Redesigning a minibinder against a transglutaminase, one step at a time

The target is a transglutaminase from an unclassified Mesorhizobium, possibly one domain of it.

Target sequence: MTTNGYAFAPPAARSFCARQARLCNPEGHVKQVKLTDQRMAELRRVNSSINAGIRERNDSSAGLGDDWRIPSKEGDCEDIAILKKSELMKRGWPASALLLTVAMLGGAGHTVLTVRTDKGDLILDNRTGAVRNWSQTSYRYFARQSQSESGKWLRIES

Starting binder, 64 residues: DPEELVRAFRRLAEERGNPEGYDLFMRQPLGADPSDPEFYRQFIFFFAFVFQIPESEARRLARQ

This is the structural model for those sequences.
Amino acid sequence: MTTNGYAFAPPAARSFCARQARLCNPEGHVKQVKLTDQRMAELRRVNSSINAGIRERNDSSAGLGDDWRIPSKEGDCEDIAILKKSELMKRGWPASALLLTVAMLGGAGHTVLTVRTDKGDLILDNRTGAVRNWSQTSYRYFARQSQSESGKWLRIES
Amino acid sequence: DPEELVRAFRRLAEERGNPEGYDLFMRQPLGADPSDPEFYRQFIFFFAFVFQIPESEARRLARQ
């Protein structure tokens, strides 16, 4: 996953970052996590358990009122991705390698969590328990959080 | 055309009952030259993303 230049921040990200600064602050210099079997198993467990524990609710009908938040029982794809980032950080994963990512799937906007590893950029997605390399997904990726600049987003190439 | 994009976005936000979301989006530090094709591409993506419509539909609405 190659980036080139800055992207706009998603509309809800500013207020989210004001409320949850730790989820928008990359803290440190880790650009890629070393992917071990234990870490891969942990990614699969976190992805699957959060997908099972949070019912997807689509509030896009409210238009620009998409609130980015940490959900408890229900949330949209952004909320679910945020919870996964929060949970992995609690488990010691570096924030600079856990990147909220926006894409298109079949003409609809979608949010996932990108995990940057030495074995590739892995996608945690509320639509599947499988943890796949970004190149094995059908999304058209657009932008992700910066690994180094708090609150900044980078444009994803192709 | 940036002015047409803004008008279309405001109209859609009003139709969906969310004028506050429109204001929040327009407060983004865009920083880029509005005549830059990259500005247009990003505007269309986030327009489509926010309203959960295809980018082709967002481009059509922006021309109005």

Every structure and every effect on binding in this talk is computed; none has been measured.

1. We begin on helix 3 of the binder with p.Glu38Asn. Glu38 forms a salt bridge with the target's Arg155. The substitution is predicted to be strongly unfavorable for binding, so the starting design remains the best design so far. The model no longer places the binder confidently, so no new contacts can be read. A likely reason is that asparagine is shorter and carries no charge to pair with the arginine.

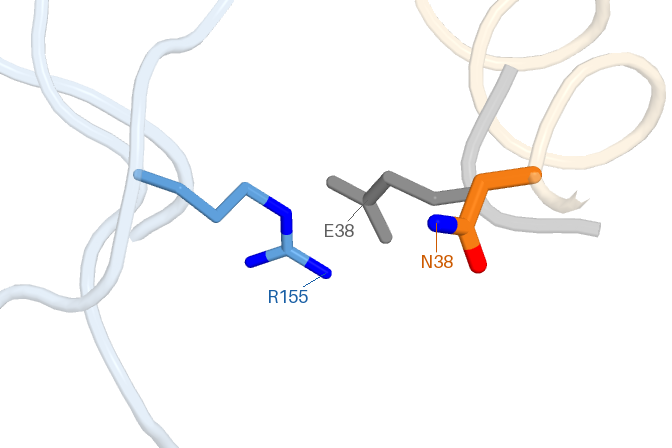
Close-up of p.Glu38Asn laid onto the earlier design's pose, with the old side chain in gray, the new one in orange and the target's Arg155 in blue. These views use one predicted model apiece and draw its polar contacts as dashes; a bond that most other predictions lack is treated as absent in the text.

2. Next is p.Arg41Glu, also on helix 3. Arg41 lies near the target's Arg155, positive beside positive. Note on p.Arg41Glu: predicted binding stays about where it was, and the substitution is not kept. Glu41 only grazes the target's Phe142, while the binder's Phe43 now rests on the target's Phe8. Removing the like charge ought to help, but the new glutamate forms no salt bridge, which may be why little changes.

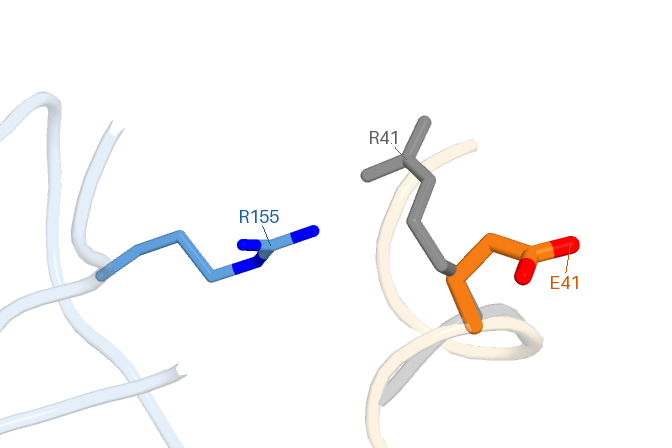
Close-up of p.Arg41Glu, with the target's Arg155.

3. We return to position 38 with p.Glu38Gln. In the best design so far, this is still the glutamate paired with the target's Arg155. After p.Glu38Gln, the predicted affinity for the target is lower, and the glutamate stays. Again the model gives no trustworthy placement. Glutamine is about as long as glutamate but neutral, so the missing charge is the probable problem.

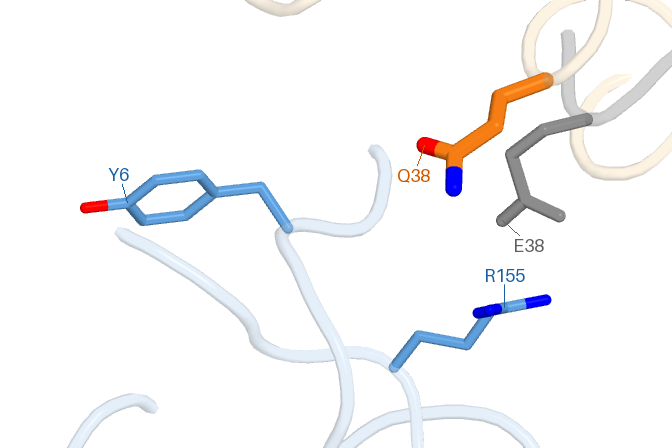
Close-up of p.Glu38Gln, with the target's Tyr6 and Arg155.

4. This step combines p.Phe46His, p.Val50Thr and p.Gln52Arg. On helix 3, Phe46 sits against the target's Phe8, Pro10, Val102 and Phe142, and Val50 against its Pro11 and Leu64. Gln52, in the loop that follows, makes slight contact with the target's Ala108 and Gly109. Within the binder, the combined change is not expected to alter its affinity for the target appreciably, and it is set aside. His46 hydrogen-bonds to the backbone of the target's Phe8 but loses Val102 and Phe142. Thr50 only brushes Pro11, while Arg52 forms salt bridges with the target's Asp66 and Asp76. Gains and losses may cancel, but the combination cannot show which substitution does what.

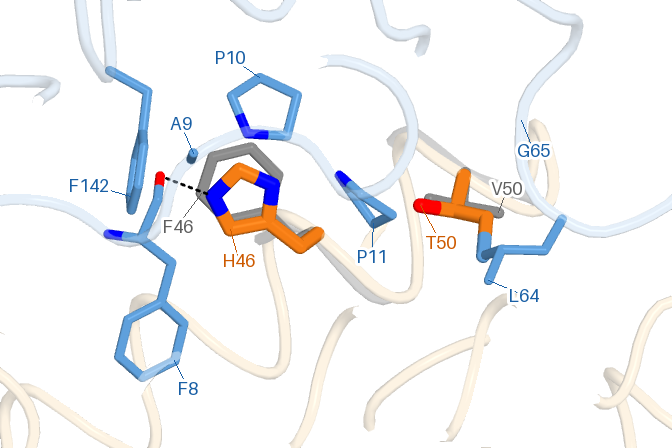
Close-up of p.Phe46His and p.Val50Thr, with the target's Phe8, Ala9, Pro10, Pro11, Leu64, Gly65 and Phe142.

5. On helix 2, we try p.Phe25Tyr. Phe25 lies against the target's Pro11. If I had to sum up p.Phe25Tyr in a word, it'd be neutral, as far as the model can predict, and phenylalanine is retained. Tyr25 shifts its contact to the target's Phe8, which the binder's Pro29 now touches too. Both residues are aromatic, which probably explains the small effect.

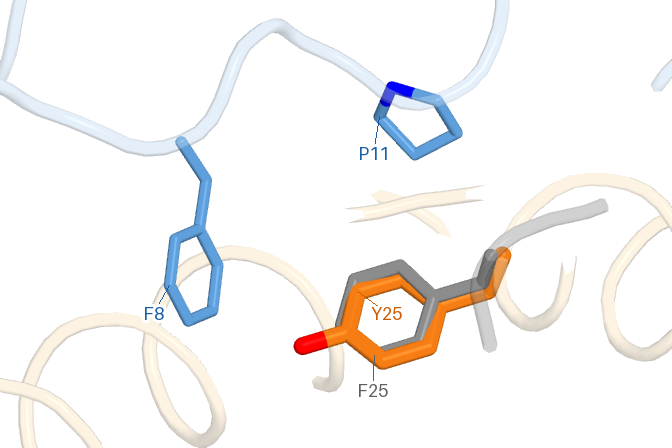
Close-up of p.Phe25Tyr, with the target's Phe8 and Pro11.

6. Back on helix 3, the substitution is p.Phe45Met. Phe45 fills a patch made by the target's Val102, Ala103, Met104 and Phe142. The p.Phe45Met variant showed essentially unchanged predicted binding to the target, so Phe45 stays. Met45 keeps Phe142 and adds Arg140, but gives up the other three. Elsewhere, the binder's Glu38 still touches Arg155 without the salt bridge, and Gln42 loses some of its contacts. Methionine is also large and greasy, which may make it an adequate stand-in.

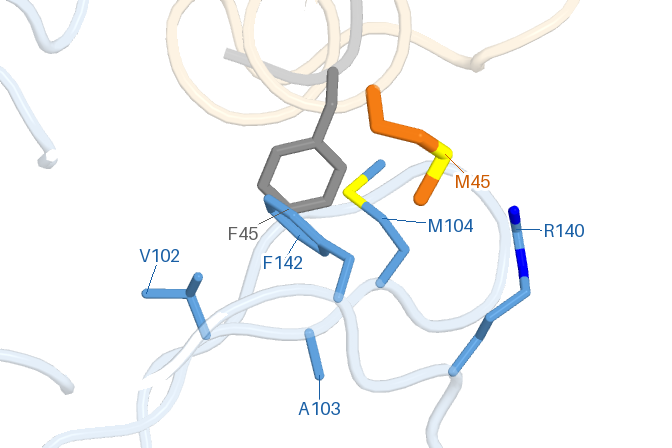
Close-up of p.Phe45Met, with the target's Val102, Ala103, Met104, Arg140 and Phe142.

7. Three substitutions come together: p.Asn18Gln, p.Gln42Ile and p.Val50Phe. Asn18, in a loop, touches the target's Ala62 and Leu64. Gln42 hydrogen-bonds to the backbone of the target's Tyr6 and Phe8 and lies against Ala7, Phe8 and Phe142. Val50 meets Pro11 and Leu64. The set is predicted to be highly unfavorable for binding, and none of it is carried forward. The binder's placement becomes unreliable. Isoleucine cannot make the side-chain hydrogen bonds of Gln42, a plausible contributor, though the three effects remain entangled.

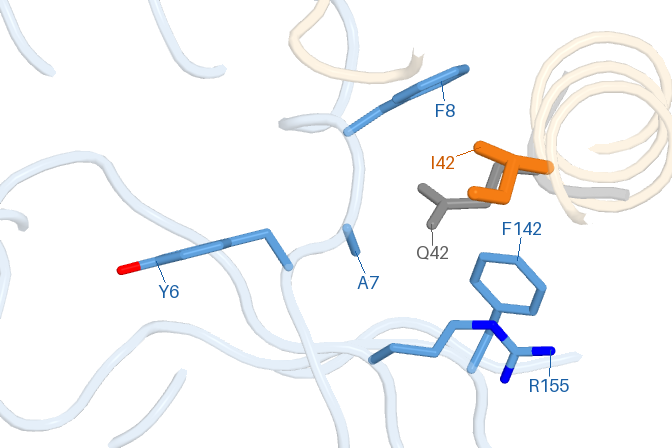
Close-up of p.Gln42Ile laid onto the earlier design's pose, with the target's Tyr6, Ala7, Phe8, Phe142 and Arg155.

8. Another trio follows: p.Gly21Leu, p.Leu24Asp and p.Phe49Tyr. On helix 2, Gly21 has slight contact with the target's Leu64, and Leu24 sits on its Pro11. On helix 3, Phe49 covers Val102, Gly109 and His110. Note on this trio: predicted binding goes up by a large margin, and all three substitutions enter the new best design so far. Leu21 now touches the target's Asp66, Asp24 forms a salt bridge with Arg14, and Tyr49 adds hydrogen bonds to Glu78 and Thr111. The new polar pairings probably help, but this step cannot divide the credit.

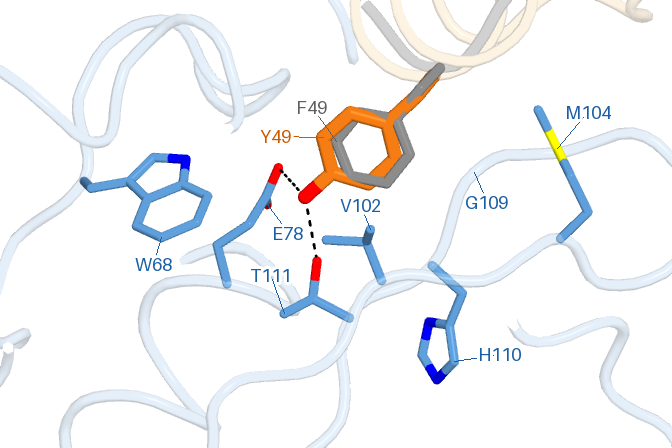
Close-up of p.Phe49Tyr, with the target's Trp68, Glu78, Val102, Met104, Gly109, His110 and Thr111.

9. From that design, we test p.Leu30Ile, p.Arg41Trp and p.Gln52Ile together. Leu30, on helix 2, lightly touches the target's Phe8 and Lys152. Arg41 is still near Arg155, and Gln52 hydrogen-bonds to the backbone of Gly109. After this combination, the predicted affinity for the target is much lower, and the previous design stands. No dependable placement emerges. Ile52 cannot replace the glutamine's side-chain hydrogen bond, which may contribute, but the culprit is not isolated.

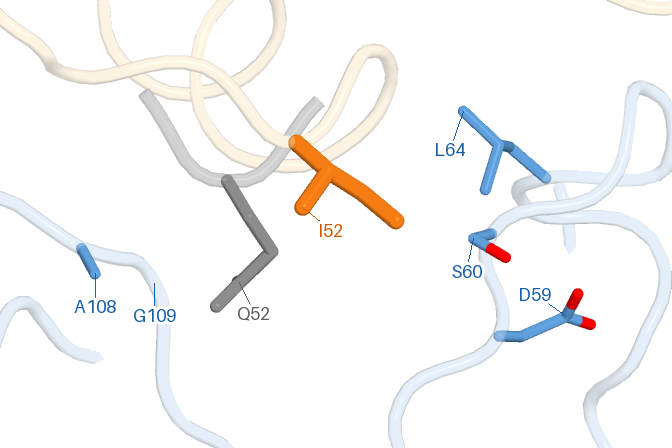
Close-up of p.Gln52Ile, with the target's Asp59, Ser60, Leu64, Ala108 and Gly109.

10. A single substitution on helix 2 comes next, p.Pro29Val. Pro29 makes only marginal contact with the target's Phe8. Within the binder, the p.Pro29Val change is predicted to increase its affinity for the target, and Val29 joins the best design so far. Val29 sits more firmly against Phe8, although the binder's Gln42 loses its hydrogen bond to Tyr6. The better greasy contact with Phe8 is the likeliest reason.

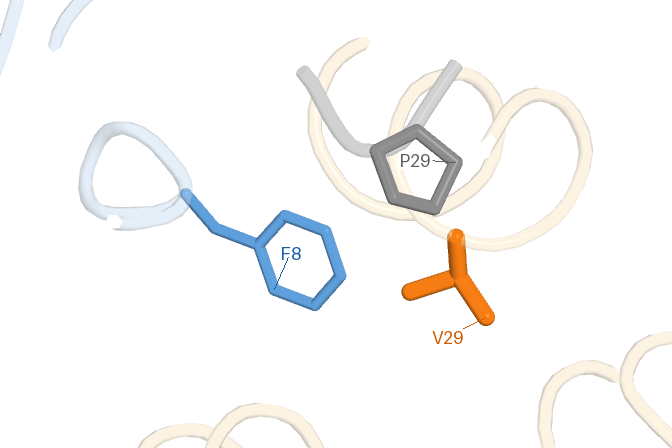
Close-up of p.Pro29Val, with the target's Phe8.

11. On helix 4, we examine p.Glu55Gln. Glu55 touches the target's Met104 and forms a salt bridge with its Arg140. If I had to sum up p.Glu55Gln in a word, it'd be worse, by the model's prediction, and Glu55 remains. Gln55 keeps Met104 but loses the salt bridge, while the binder's Gln52 also loosens from Gly109. The lost negative charge is the simplest explanation.

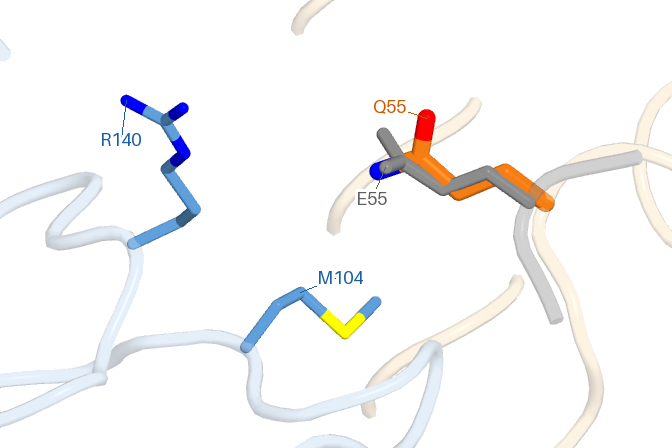
Close-up of p.Glu55Gln, with the target's Met104 and Arg140.

12. On helix 3, the substitution is p.Phe39Val. Phe39 rests on the target's Phe8. The p.Phe39Val variant showed improved predicted binding to the target, and it becomes the best design so far. Val39 has only slight contact with Phe8. Gln42 regains its hydrogen bond to Tyr6, but several other contacts disappear. The contact list doesn't really explain this gain; perhaps the smaller side chain lets its neighbors settle better.

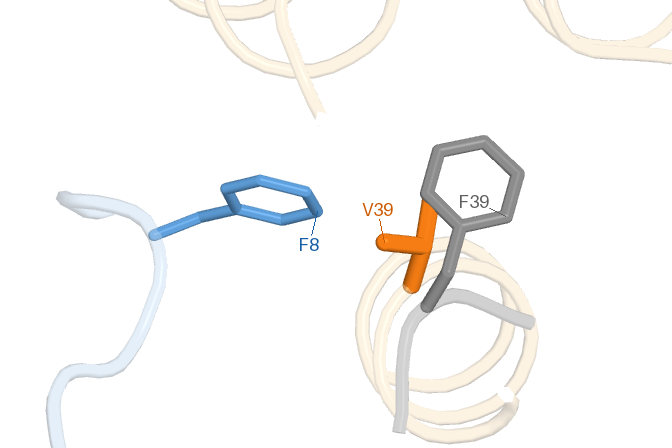
Close-up of p.Phe39Val, with the target's Phe8.

13. Now p.Phe46His is tried alone. In the current best design, Phe46 touches the target's Phe8, Pro10, Pro11, Val102 and Phe142. This substitution is predicted to be unfavorable for binding, and Phe46 is kept. His46 hydrogen-bonds to Phe8's backbone and still meets both prolines, but loses Val102 and Phe142. Histidine is smaller and more polar, probably a poorer fit for this greasy pocket.

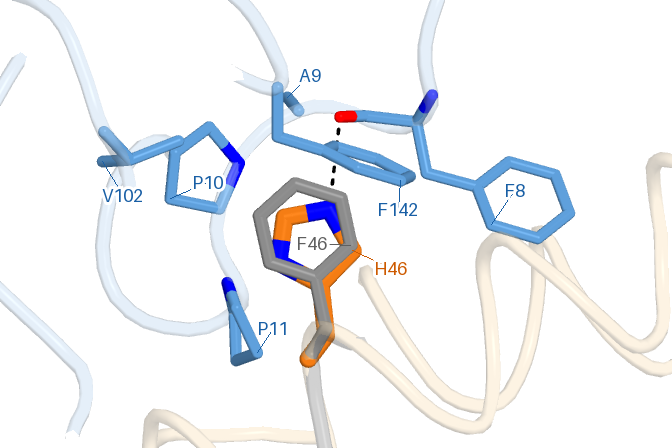
Close-up of p.Phe46His, with the target's Phe8, Ala9, Pro10, Pro11, Val102 and Phe142.

14. On helix 2, we have p.Asp23Arg. Asp23 has no steady contact with the target. Note on p.Asp23Arg: predicted binding stays about level, and aspartate is retained. Arg23 finds no steady partner either, though a few contacts shift elsewhere. A side chain away from the interface has little direct influence, which fits the result.

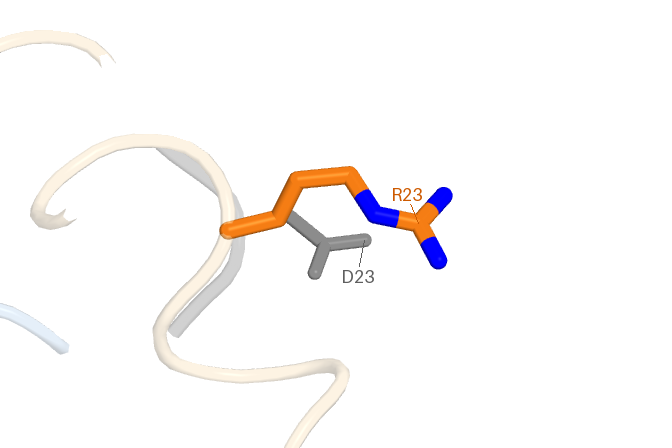
Close-up of p.Asp23Arg, with no target residue close enough to be drawn.

15. Here p.Val6Ala, p.Phe46His and p.Gln52Lys arrive together. Val6, on helix 1, has no steady target contact. Phe46 fills the same greasy pocket as before, and Gln52 hydrogen-bonds to Gly109's backbone. After these substitutions, the predicted affinity for the target is lower, and none is adopted. His46 again loses Val102 and Phe142, and Lys52 merely grazes Gly65. The histidine probably contributes, since it also scored poorly alone, but the other two are not separated.

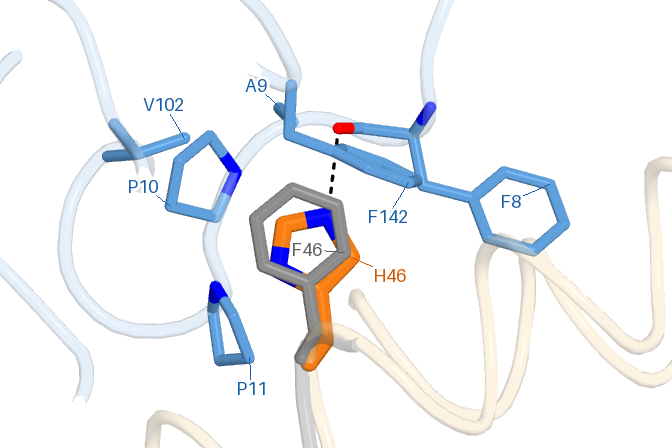
Close-up of p.Phe46His, with the target's Phe8, Ala9, Pro10, Pro11, Val102 and Phe142.

16. At position 42 we try p.Gln42Phe. Gln42 hydrogen-bonds to the backbone of the target's Tyr6 and Phe8 and touches Ala7, Phe8 and Phe142. Within the binder, the p.Gln42Phe change is predicted to decrease its affinity for the target sharply, so glutamine stays. The binder again lacks a reliable placement. Phenylalanine is bulkier and its side chain cannot make those hydrogen bonds, a likely cause.

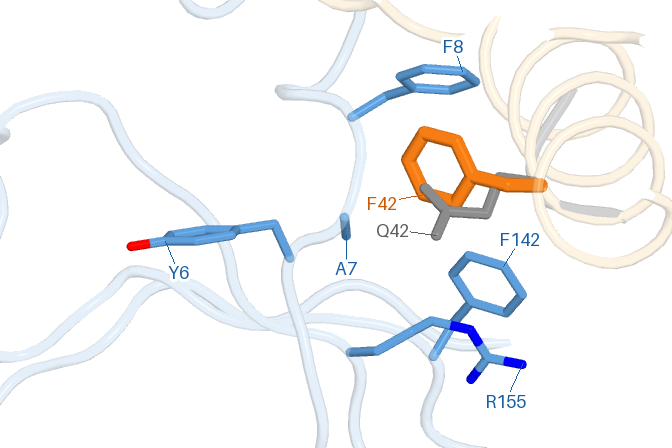
Close-up of p.Gln42Phe laid onto the earlier design's pose, with the target's Tyr6, Ala7, Phe8, Phe142 and Arg155.

17. At position 24 the substitution is p.Asp24Tyr. Asp24 forms the salt bridge with the target's Arg14. If I had to sum up p.Asp24Tyr in a word, it'd be worse, and by a wide predicted margin; Asp24 stays. Tyr24 touches the target's Ala9, Pro10 and Pro11 and hydrogen-bonds to Ala9's backbone, yet loses Arg14. These extra contacts apparently do not make up for the lost charge pair.

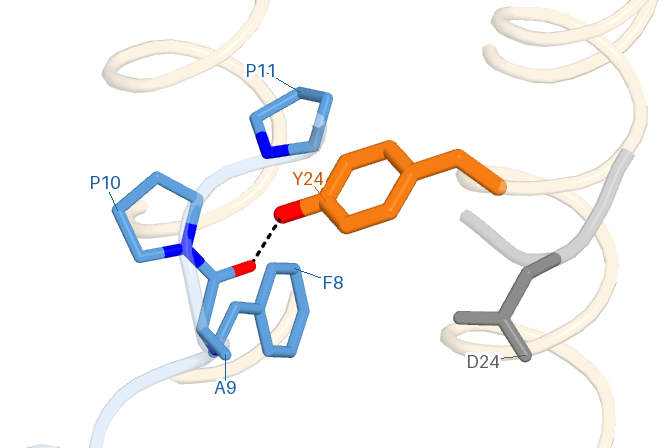
Close-up of p.Asp24Tyr, with the old binder laid onto the new pose and the target's Phe8, Ala9, Pro10 and Pro11.

18. Finally, p.Val50Thr is tried alone. Val50 touches the target's Pro11 and Asp66. The p.Val50Thr variant showed improved predicted binding to the target, and it is carried forward. Thr50 keeps Pro11 and lets go of Asp66, while the binder's Tyr49 and Gln52 regain contacts with His110 and Gly109. Threonine is similar in size but more polar, which may suit this spot better, though the contacts give no firm explanation.

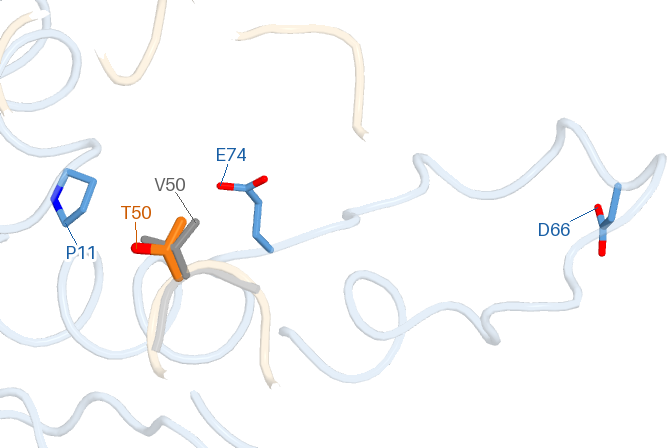
Close-up of p.Val50Thr, with the target's Pro11, Asp66 and Glu74.

The overall best is therefore the design from step 18, predicted to bind far better than the start. It carries Leu21, Asp24, Val29, Val39, Tyr49 and Thr50.

Final binder: DPEELVRAFRRLAEERGNPELYDDFMRQVLGADPSDPEVYRQFIFFFAYTFQIPESEARRLARQ

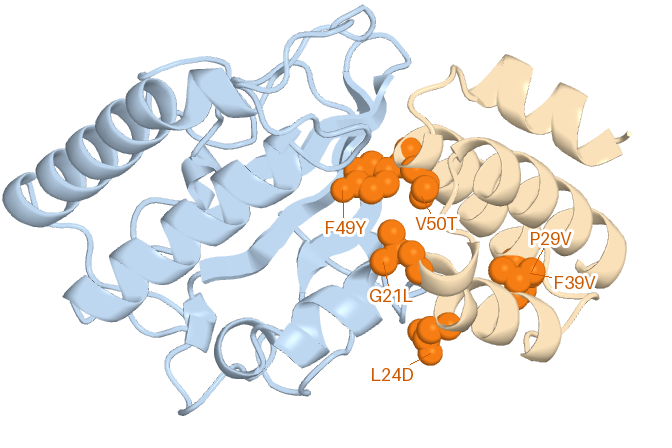
The whole final complex, with the target in pale blue, the binder in pale orange and the side chains that differ from the start as orange spheres.

What does this target want from a binder? The predictions favor negative charges facing its arginines: Glu38 toward Arg155, Glu55 toward Arg140 and Asp24 toward Arg14. Neutral replacements at all three positions fare worse, although step 6 loses the Glu38 salt bridge without a clear penalty. Gln42 should remain a side chain that can hydrogen-bond to the backbone at Tyr6 and Phe8; phenylalanine fails there alone, and isoleucine fails within a combination.

The greasy surface around Phe8, Pro10, Val102 and Phe142 favors a large, nonpolar side chain at position 46, where histidine alone is worse. Position 45 tolerates phenylalanine or methionine, and position 25 phenylalanine or tyrosine. Valine is favored over proline at 29 and over phenylalanine at 39, and threonine over valine at 50. Tyr49 and Leu21 belong to a successful trio, so their separate value is unknown. Gln52 seems worth keeping for its hydrogen bond to Gly109, but its replacements were never tested alone. Above all, the predictions advise against trading a charge pair or a backbone hydrogen bond for mere bulk.